# Nanobody recognition of an archaeal ArsR-family regulator

The target is an ArsR-family transcriptional regulator from an uncultured archaeon.

Target sequence, possibly one domain of the protein: MRMNSGPLDEDVLVGTRKRIYEYIRKHPGCYFREIARDLKIAHGDLQYNLNRLEKLGYIVSKKKRLFKHFFVNESMNAQDQALMESFSHETEREIIFLLLKGGNLSNNEMSRLLKLSPPTVSWHVKRLLEAGLVERVQDDRNVKFKLSVSPEKVEQFMMQYRAGFFEKLVDRFMDMWMDLSNFKKSDKNDKRD

Starting nanobody, numbered sequentially along the chain: QVQLVETGGGLVQPGGSLRLSCAASGFTLTTLIEGWARQVPGKGLEWVSYIFLIGTTYYQDSVKGRFTISRDNAKSTVYLQMNSLKPEDTAVYYCATLDLRGGSSGLEASWGQGTQVTVSS

The two are predicted to dock like this:
């Protein structure tokens, strides 16, 4: 079962969503109709992407009378944006979790732990390096990787911007636990198989 | 493939304390959640407390301030300190973990055999 693989965790700033974000950055206080007109985006797609951008903290809206005005969220710094992007990718999220717990890990160590090929891990590590979330640690002939952000920062990020992810993770844990528990209890009780 | 063994249950009077231990046999780097659930007699299974990732702790409202979860990474052991115990805390307590499986397989849950806690005068 994949952890938190729903639409809420999809890549946030690519394609159409990135075009909308950049438009709002260049036109603070713009309206829905201006975005739809200038970017030629269908209203349904635009509404979906604006809701996602706002829920994830990239933009804020301010209501004046009947109309929303959109602004980039100035309180979200570049490091938070990088974390937001990386957490939308399951493998990158898993690499971040491993490095939080394990400190410095090599590509081979992460490959074994995640049961992924070394080229797959290398590709995602490269993205994390480019995002400034991971850095190389050279130990003679053994290249390892560590987080460039503190564990405390990652926890603050999750509390501030990813509370829903955390709640979904807990819910999935309880669902899986209930399934396993019912199996054990049905063997002891007269519950039907 | 984590194997879990709970210990520390028993009979205690109301207001008393117990400390449950959960010894893990497996690797902990892939563990996302370590925690405790309980099976209350005549009721379903409910979560009690858990540790997320490297240390953030969570508690069910009914146990906040009375129970404390902790982890000793060197011993691969999770503890549940239960203070000010009440008759409604009577249950079989299970340790459980949720681990990364990797390879797009998602998550793997493991849980132990359970340990009985009985709070009775």
């Amino acid at each position: 079962m994949r952890m938190n693989s729903g639409p809420l965790d999809e890549d946030v700033l690519v394609g159409t969503r990135k075009r909308i974000y950049e438009y709002i950055r260049k036109h603070p206080g713009c309206y829905f109709r201006e975005i739809a007109r200038d970017l030629k985006i269908a209203h349904g797609d635009l509404q979906y992407n604006l809701n996602r951008l706002e829920k994830l903290g990239y933009i804020v809206s301010k209501k004046k009378r009947l109309f929303k005005h959109f602004f980039v969220n100035e309180s979200m710094n570049a490091q938070d944006q990088a974390l937001m992007e990386s957490f939308s990718h399951e493998t990158e999220r898993e690499i971040i979790f491993l490095l939080l717990k394990g400190g410095n890990l090599s590509n081979n160590e992460m490959s074994r732990l995640l049961k992924l090929s070394p080229p797959t891990v290398s590709w995602h590590v490269k993205r994390l390096l480019e995002a400034g979330l991971v850095e190389r640690v050279q130990d003679d002939r053994n290249v390892k990787f560590k987080l460039s952000v503190s564990p405390e920062k990652v926890e603050q990020f999750m509390m501030q911007y990813r509370a829903g992810f955390f709640e979904k993770l807990v819910d999935r844990f309880m669902d899986m636990w209930m399934d396993l528990s019912n199996f054990k209890k049905s063997d002891k009780n007269d519950k039907r198989d | 493939q984590v194997q879990l063994v709970e210990t520390g249950g028993g009979l205690v009077q109301p207001g008393g304390s117990l400390r449950l231990s959960c010894a893990a046999s497996g690797f902990t780097l892939t563990t996302l959640i370590e925690g405790w659930a309980r099976q209350v007699p005549g009721k379903g299974l409910e979560w009690v407390s858990y540790i997320f990732l490297i240390g953030t702790t969570y508690y069910q409202d009914s146990v906040k301030g009375r129970f404390t979860i902790s982890r000793d990474n060197a011993k691969s052991t999770v503890y549940l300190q239960m203070n000010s115990l009440k008759p409604e805390d009577t249950a079989v307590y299970y340790c459980a973990t949720l681990d990364l499986r990797g390879g797009s397989s998602g998550l793997e849950a493991s849980w132990g055999q359970g340990t009985q806690v009985t709070v009775s005068s």

All structures and binding effects here are computed predictions that experiments would have to confirm.

1. With T56N, L100H and R101Y, the design is predicted to bind worse than the starting nanobody. In CDR3, His100 adds a hydrogen bond to target Glu94, where leucine only packed, and Tyr101 stays as peripheral as the arginine was. In CDR2, Asn56 settles against target Glu155. However, binder Gly103 loses its backbone hydrogen bond to target Leu114, and binder Thr30 leaves target Leu113. These losses may outweigh the gains, and the edits are dropped.

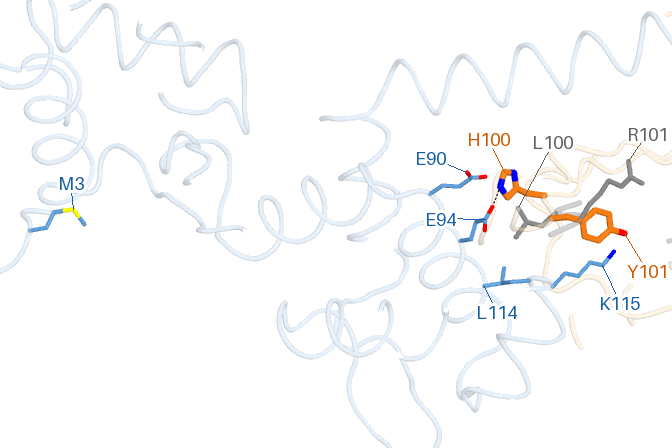
L100H and R101Y near target Glu94, Leu114 and Lys115, with old side chains in gray, new ones in orange and target residues in blue. Throughout, dashed lines are the polar contacts of just the one model drawn; the text goes by what most predictions agree on, which may be fewer bonds.

2. The CDR3 edits G103W and A109I are expected to reduce affinity. Ile109 extends alanine's contact with target Met176 to Phe173, Trp177 and Leu180, a chemically suitable hydrophobic patch. Trp103, though, makes no lasting contact, and the backbone bond to target Leu114 disappears. The bulky indole may displace the loop, although neither edit is tested alone. The starting design stands.

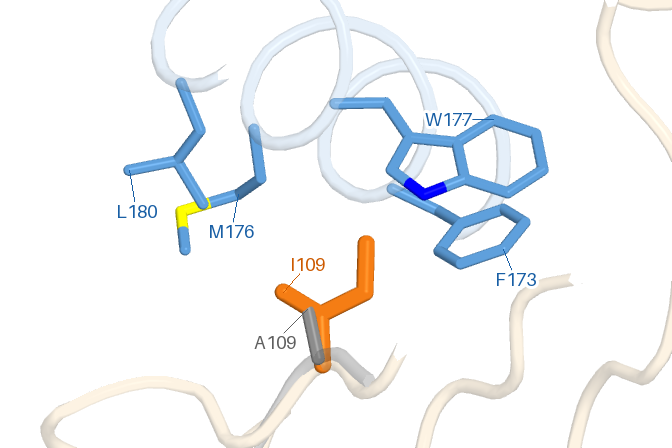
A109I beside target Phe173, Met176, Trp177 and Leu180.

3. For L98E with S105N, both in CDR3, the predicted effect is negative. Binder Leu98 lies against target Phe173 and Met176, whereas glutamate retains only Phe173. Asn105 reaches target Glu90 and Glu94, where serine had no stable partner. Placing a carboxylate against a nonpolar surface plausibly costs more than this new contact returns. Neither edit is kept.

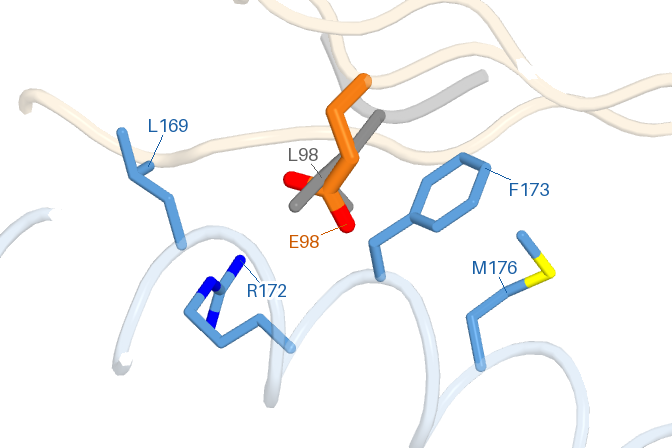
L98E among target Leu169, Arg172, Phe173 and Met176.

4. When I33L and G35R are made together in CDR1, the modelled interface deteriorates. Arg35 fills space beside target Val170 and Phe173 that glycine left empty. Meanwhile, binder residue 33 loses its hold on target Leu169 and Phe173, and framework Trp47 separates from target Met174. A long, charged side chain on this hydrophobic face may push its neighbours away, so the loss at position 33 need not reflect leucine itself. The pair is discarded.

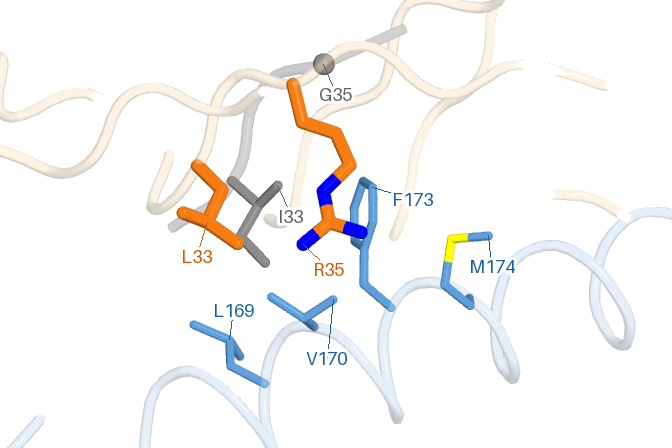
I33L and G35R opposite target Leu169, Val170, Phe173 and Met174.

5. The single edit I54T leaves predicted binding about the same. In CDR2, isoleucine touches target Leu100, Pro151 and Glu155. Threonine gives up the first two but hydrogen-bonds to Glu155, while neighbouring binder Leu53 takes up contact with target Leu100. The backbone bond from binder Gly103 is also lost. Polar and nonpolar contacts appear to trade evenly here, and the starting nanobody remains the best design so far.

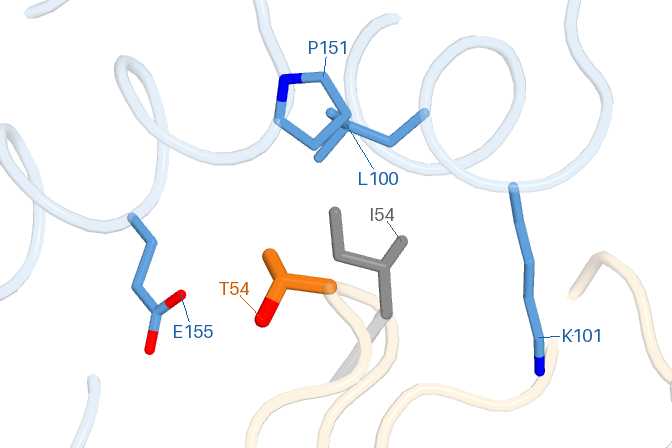
I54T near target Leu100, Lys101, Pro151 and Glu155.

6. A design carrying L53A, S104A and L107T is predicted to bind worse. Shortening Leu53 in CDR2 removes its contact with target Phe97. In CDR3, Thr107 gains a hydrogen bond to target Arg172, and position 104 has no steady partner as either serine or alanine. The lost packing against an aromatic ring is the likeliest cost, though it is not isolated. All three edits are set aside.

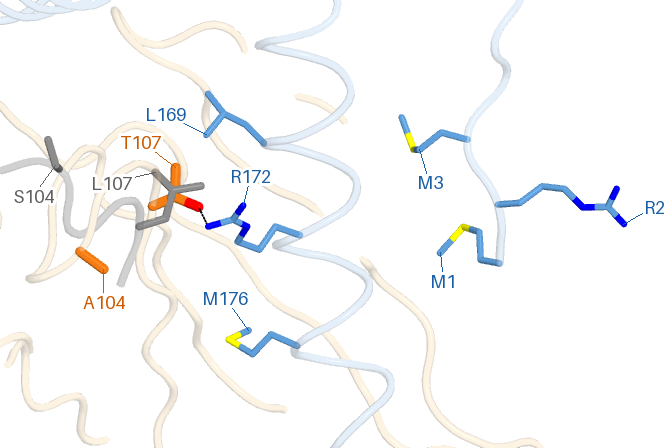
L107T and S104A with target Leu169, Arg172, Met176 and the N-terminal Met1, Arg2 and Met3.

7. With G55L alone, the modelled interface improves. Glycine at this CDR2 position only grazes target Glu155. Leucine rests on Pro151, Glu152 and Glu155, and its backbone hydrogen-bonds to Glu155. The proline ring and the methylene groups of the glutamates offer nonpolar surface even in an acidic patch, and covering it probably explains the gain. Other contacts shift too: binder Ile33 reaches target Val170 and binder Tyr50 reaches Phe173, while framework Trp111 leaves Trp177. This becomes the best design so far.

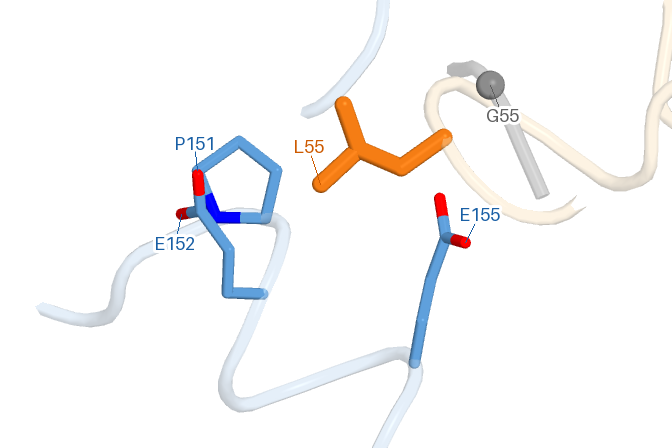
G55L against target Pro151, Glu152 and Glu155.

8. Adding Y50R, L98P and A109P to that design has a strongly negative predicted effect. No reliable bound arrangement emerges, so the new contacts cannot be described. Beforehand, Tyr50 in CDR2 covers target Val170, Phe173 and Met174, while Leu98 and Ala109 in CDR3 both meet target Met176. Arginine brings charge to a hydrophobic site, and the prolines restrict the backbone and remove its amide hydrogens. Any of these could be responsible, and none is retained.

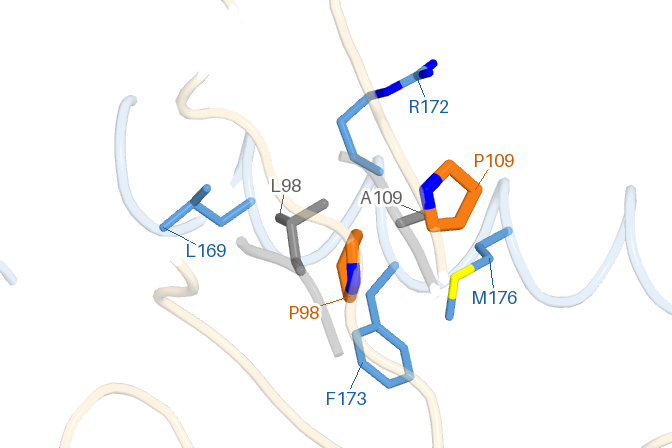
L98P and A109P with target Leu169, Arg172, Phe173 and Met176.

9. On its own, L53I is expected to reduce affinity. Isoleucine still meets target Phe97 and adds target Leu100, but loses leucine's contact with Glu155 and its backbone hydrogen bond to Lys101. Binder Thr28 gains a bond to that lysine, yet binder Ile54 and Leu55 slip from target Lys101 and Pro151, respectively. Since the two isomers are similarly hydrophobic, shape is the probable cause: branching next to the backbone may reseat CDR2. Leu53 stays.

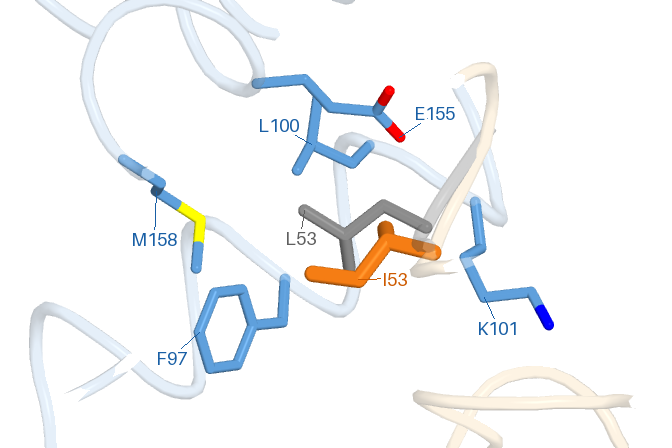
L53I among target Phe97, Leu100, Lys101, Glu155 and Met158.

10. Combining Y50D, L53I and L98I makes the modelled interface deteriorate sharply. Asp50 keeps none of tyrosine's contacts with target Val170, Phe173 and Met174. Ile98 withdraws from target Arg172, Phe173 and Met176, and Ile53 holds only Phe97. Binder Leu32 and Ile33 also lose contacts on the same hydrophobic face. The decline exceeds that of L53I alone, which suggests a further cost at position 50, position 98 or both. The G55L design remains the best so far.

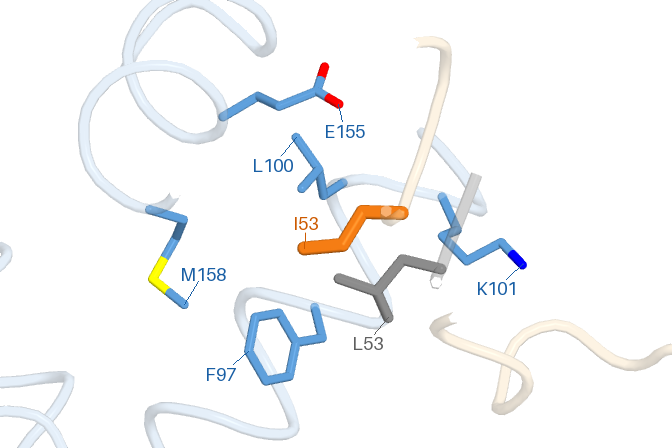
L53I near target Phe97, Leu100, Lys101, Glu155 and Met158.

11. The CDR1 pair T31S and I33L is predicted to bind better. Ser31 preserves threonine's backbone hydrogen bond to target Lys101 and adds one through its side chain, perhaps because the hydroxyl turns more freely without the methyl group. Leu33 covers target Leu169, Val170 and Phe173 just as isoleucine did, suggesting that its detachment in design 4 owed more to Arg35. The added bond is the most visible gain, but the credit cannot be divided. Both edits are carried forward.

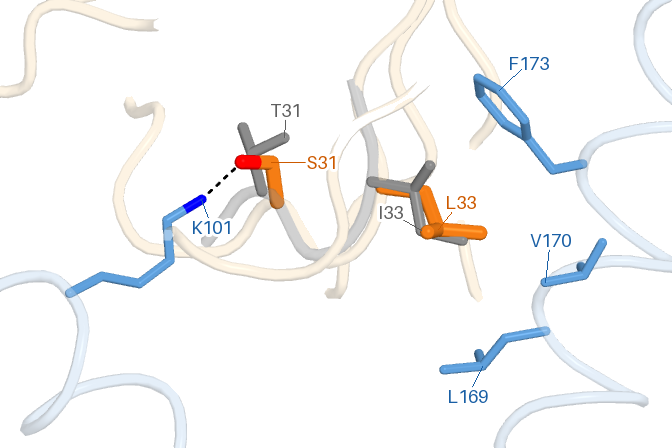
I33L and T31S with target Lys101, Leu169, Val170 and Phe173.

12. Together, I54V, Y58F and D99S are expected to enhance affinity. In CDR2, the smaller Val54 keeps target Leu100 and the backbone bond to Glu155, while releasing Lys101 and Pro151. Phe58 sits on target Phe166 as tyrosine did. Position 99 in CDR3 has no steady target contact before or after, but binder Gly103 regains its backbone bond to target Leu114. Removing the aspartate may let the loop settle differently, although the direct contacts do not explain the gain. All three edits enter the best design so far.

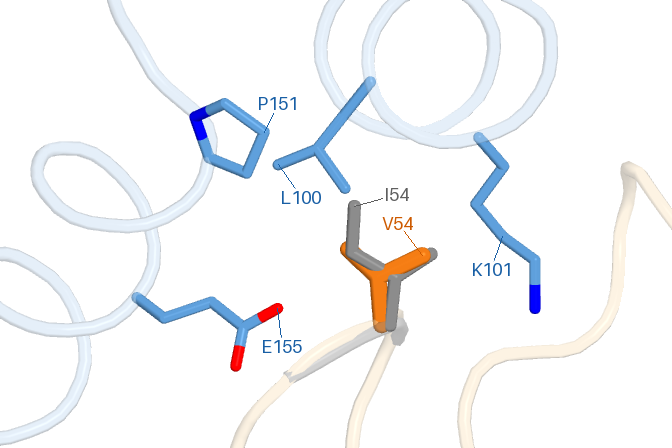
I54V beside target Leu100, Lys101, Pro151 and Glu155.

13. With L53F, F58M and R101A, the design is predicted to bind much worse. Phe53 keeps leucine's partners and reaches target Met158 and Phe166. Met58 adds target Met159, and binder Ala101 preserves the backbone bond to target Lys115. Elsewhere, binder Phe52 loses Met159, while binder Leu45 and Ala96 part from target Ser181 and Trp177. Extra bulk in CDR2 may shift the nanobody enough to loosen distant contacts. These edits are not kept.

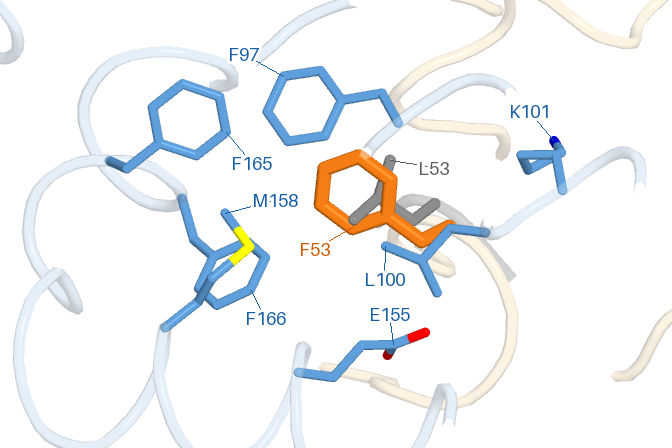
L53F among target Phe97, Leu100, Glu155, Met158 and Phe166.

14. The predicted effect of L55R with L98G is strongly negative. Arg55 forms salt bridges with target Glu152 and Glu155, but surrenders leucine's contact with Pro151 and the backbone bond to Glu155. Gly98 leaves target Leu169 and Arg172 and only brushes Phe173, while binder Ala96 and Trp111 lose target Met176. Charge pairing seems unable to repay the lost packing, though arginine is not tested separately. Both leucines stay.

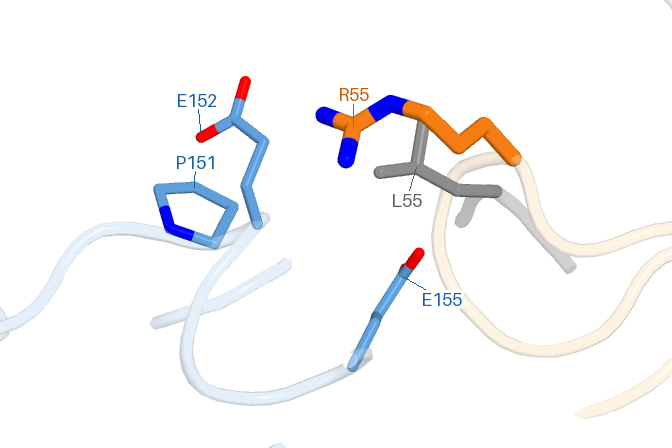
L55R facing target Pro151, Glu152 and Glu155.

15. After T97L and G103D in CDR3, the modelled interface is essentially unchanged. Binder residue 97 remains at the fringe of target Phe173 and Met176, and Asp103 keeps the backbone hydrogen bond to target Leu114. A bond between main chains can survive a side-chain change, so glycine appears dispensable here even though the bond was lost with tryptophan. The best design so far is not replaced.

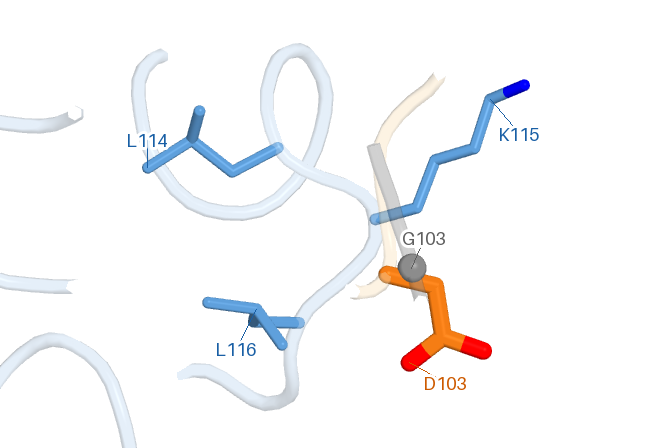
G103D alongside target Leu114, Lys115 and Leu116.

16. The single edit L33V is expected to reduce affinity. Valine in CDR1 still touches target Leu169 and Phe173 but no longer reaches Val170. Leucine and isoleucine, each a carbon larger, can both span this patch, so valine probably leaves it underfilled. Leu33 is retained.

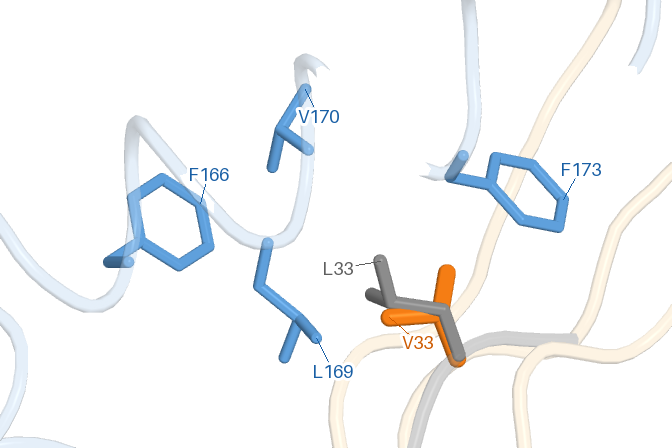
L33V opposite target Phe166, Leu169, Val170 and Phe173.

17. With L53F alone, the modelled interface deteriorates markedly. The ring keeps target Phe97, Leu100 and Glu155 and adds Met158 and Phe165. However, binder Phe52 again loses target Met159, and binder Phe27 and Leu33 lose target Leu113 and Val170. Phenylalanine seems to gain its own contacts at the expense of others, and this edit could by itself account for the decline in design 13. Leu53 is kept.

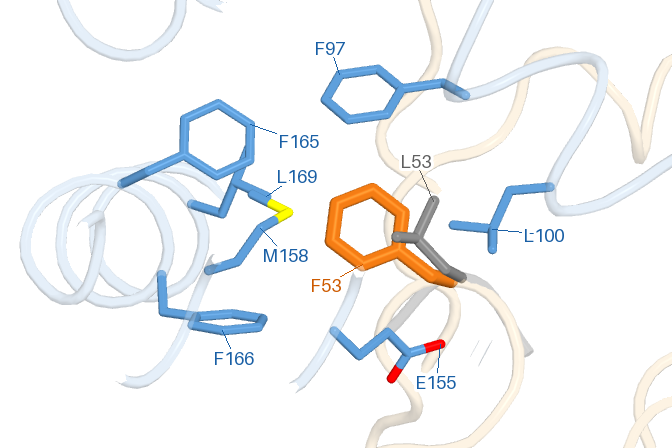
L53F surrounded by target Phe97, Leu100, Glu155, Met158 and Phe165.

The best design overall is design 12, which carries T31S, I33L, I54V, G55L, Y58F and D99S. It is predicted to bind far better than the starting nanobody, and its interface is modelled with confidence.

Final sequence: QVQLVETGGGLVQPGGSLRLSCAASGFTLTSLLEGWARQVPGKGLEWVSYIFLVLTTFYQDSVKGRFTISRDNAKSTVYLQMNSLKPEDTAVYYCATLSLRGGSSGLEASWGQGTQVTVSS

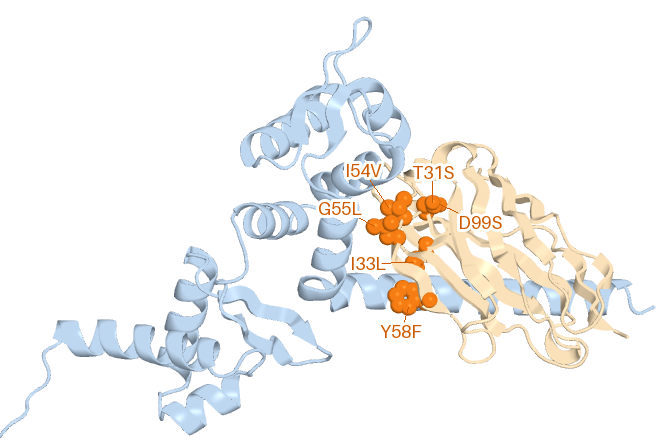
The final complex, with the target in pale blue, the binder in pale orange and side chains that differ from the start as orange spheres.

Against this target, the predictions favor a closely fitted hydrophobic surface along the helical stretch from Phe166 to Leu180. Binder Leu33, Tyr50 and Leu98 converge on target Phe173, and the aromatic residues 52 and 58 cover target Phe166. Framework Leu45, Trp47 and Trp111 extend the interface over target Met174, Met176, Trp177 and Leu180. Position 33 needs more reach than valine offers. Designs that put charge at binder positions 35, 50 or 98, or proline at 98 and 109, all fare worse, though always with other edits present.

In CDR2, the predictions favor leucine at position 53 against target Phe97, where both isoleucine and phenylalanine are predicted to weaken binding. They also favor leucine at 55 over target Pro151 and its neighbouring glutamates, while position 54 tolerates a smaller or more polar residue. Around this core, the favored design hydrogen-bonds to target Lys101 through Ser31, to Glu155 through CDR2, and to Leu114 and Lys115 through the CDR3 backbone. The edits to avoid are those that buy a new hydrogen bond, salt bridge or bulky contact by disturbing packing that already fits.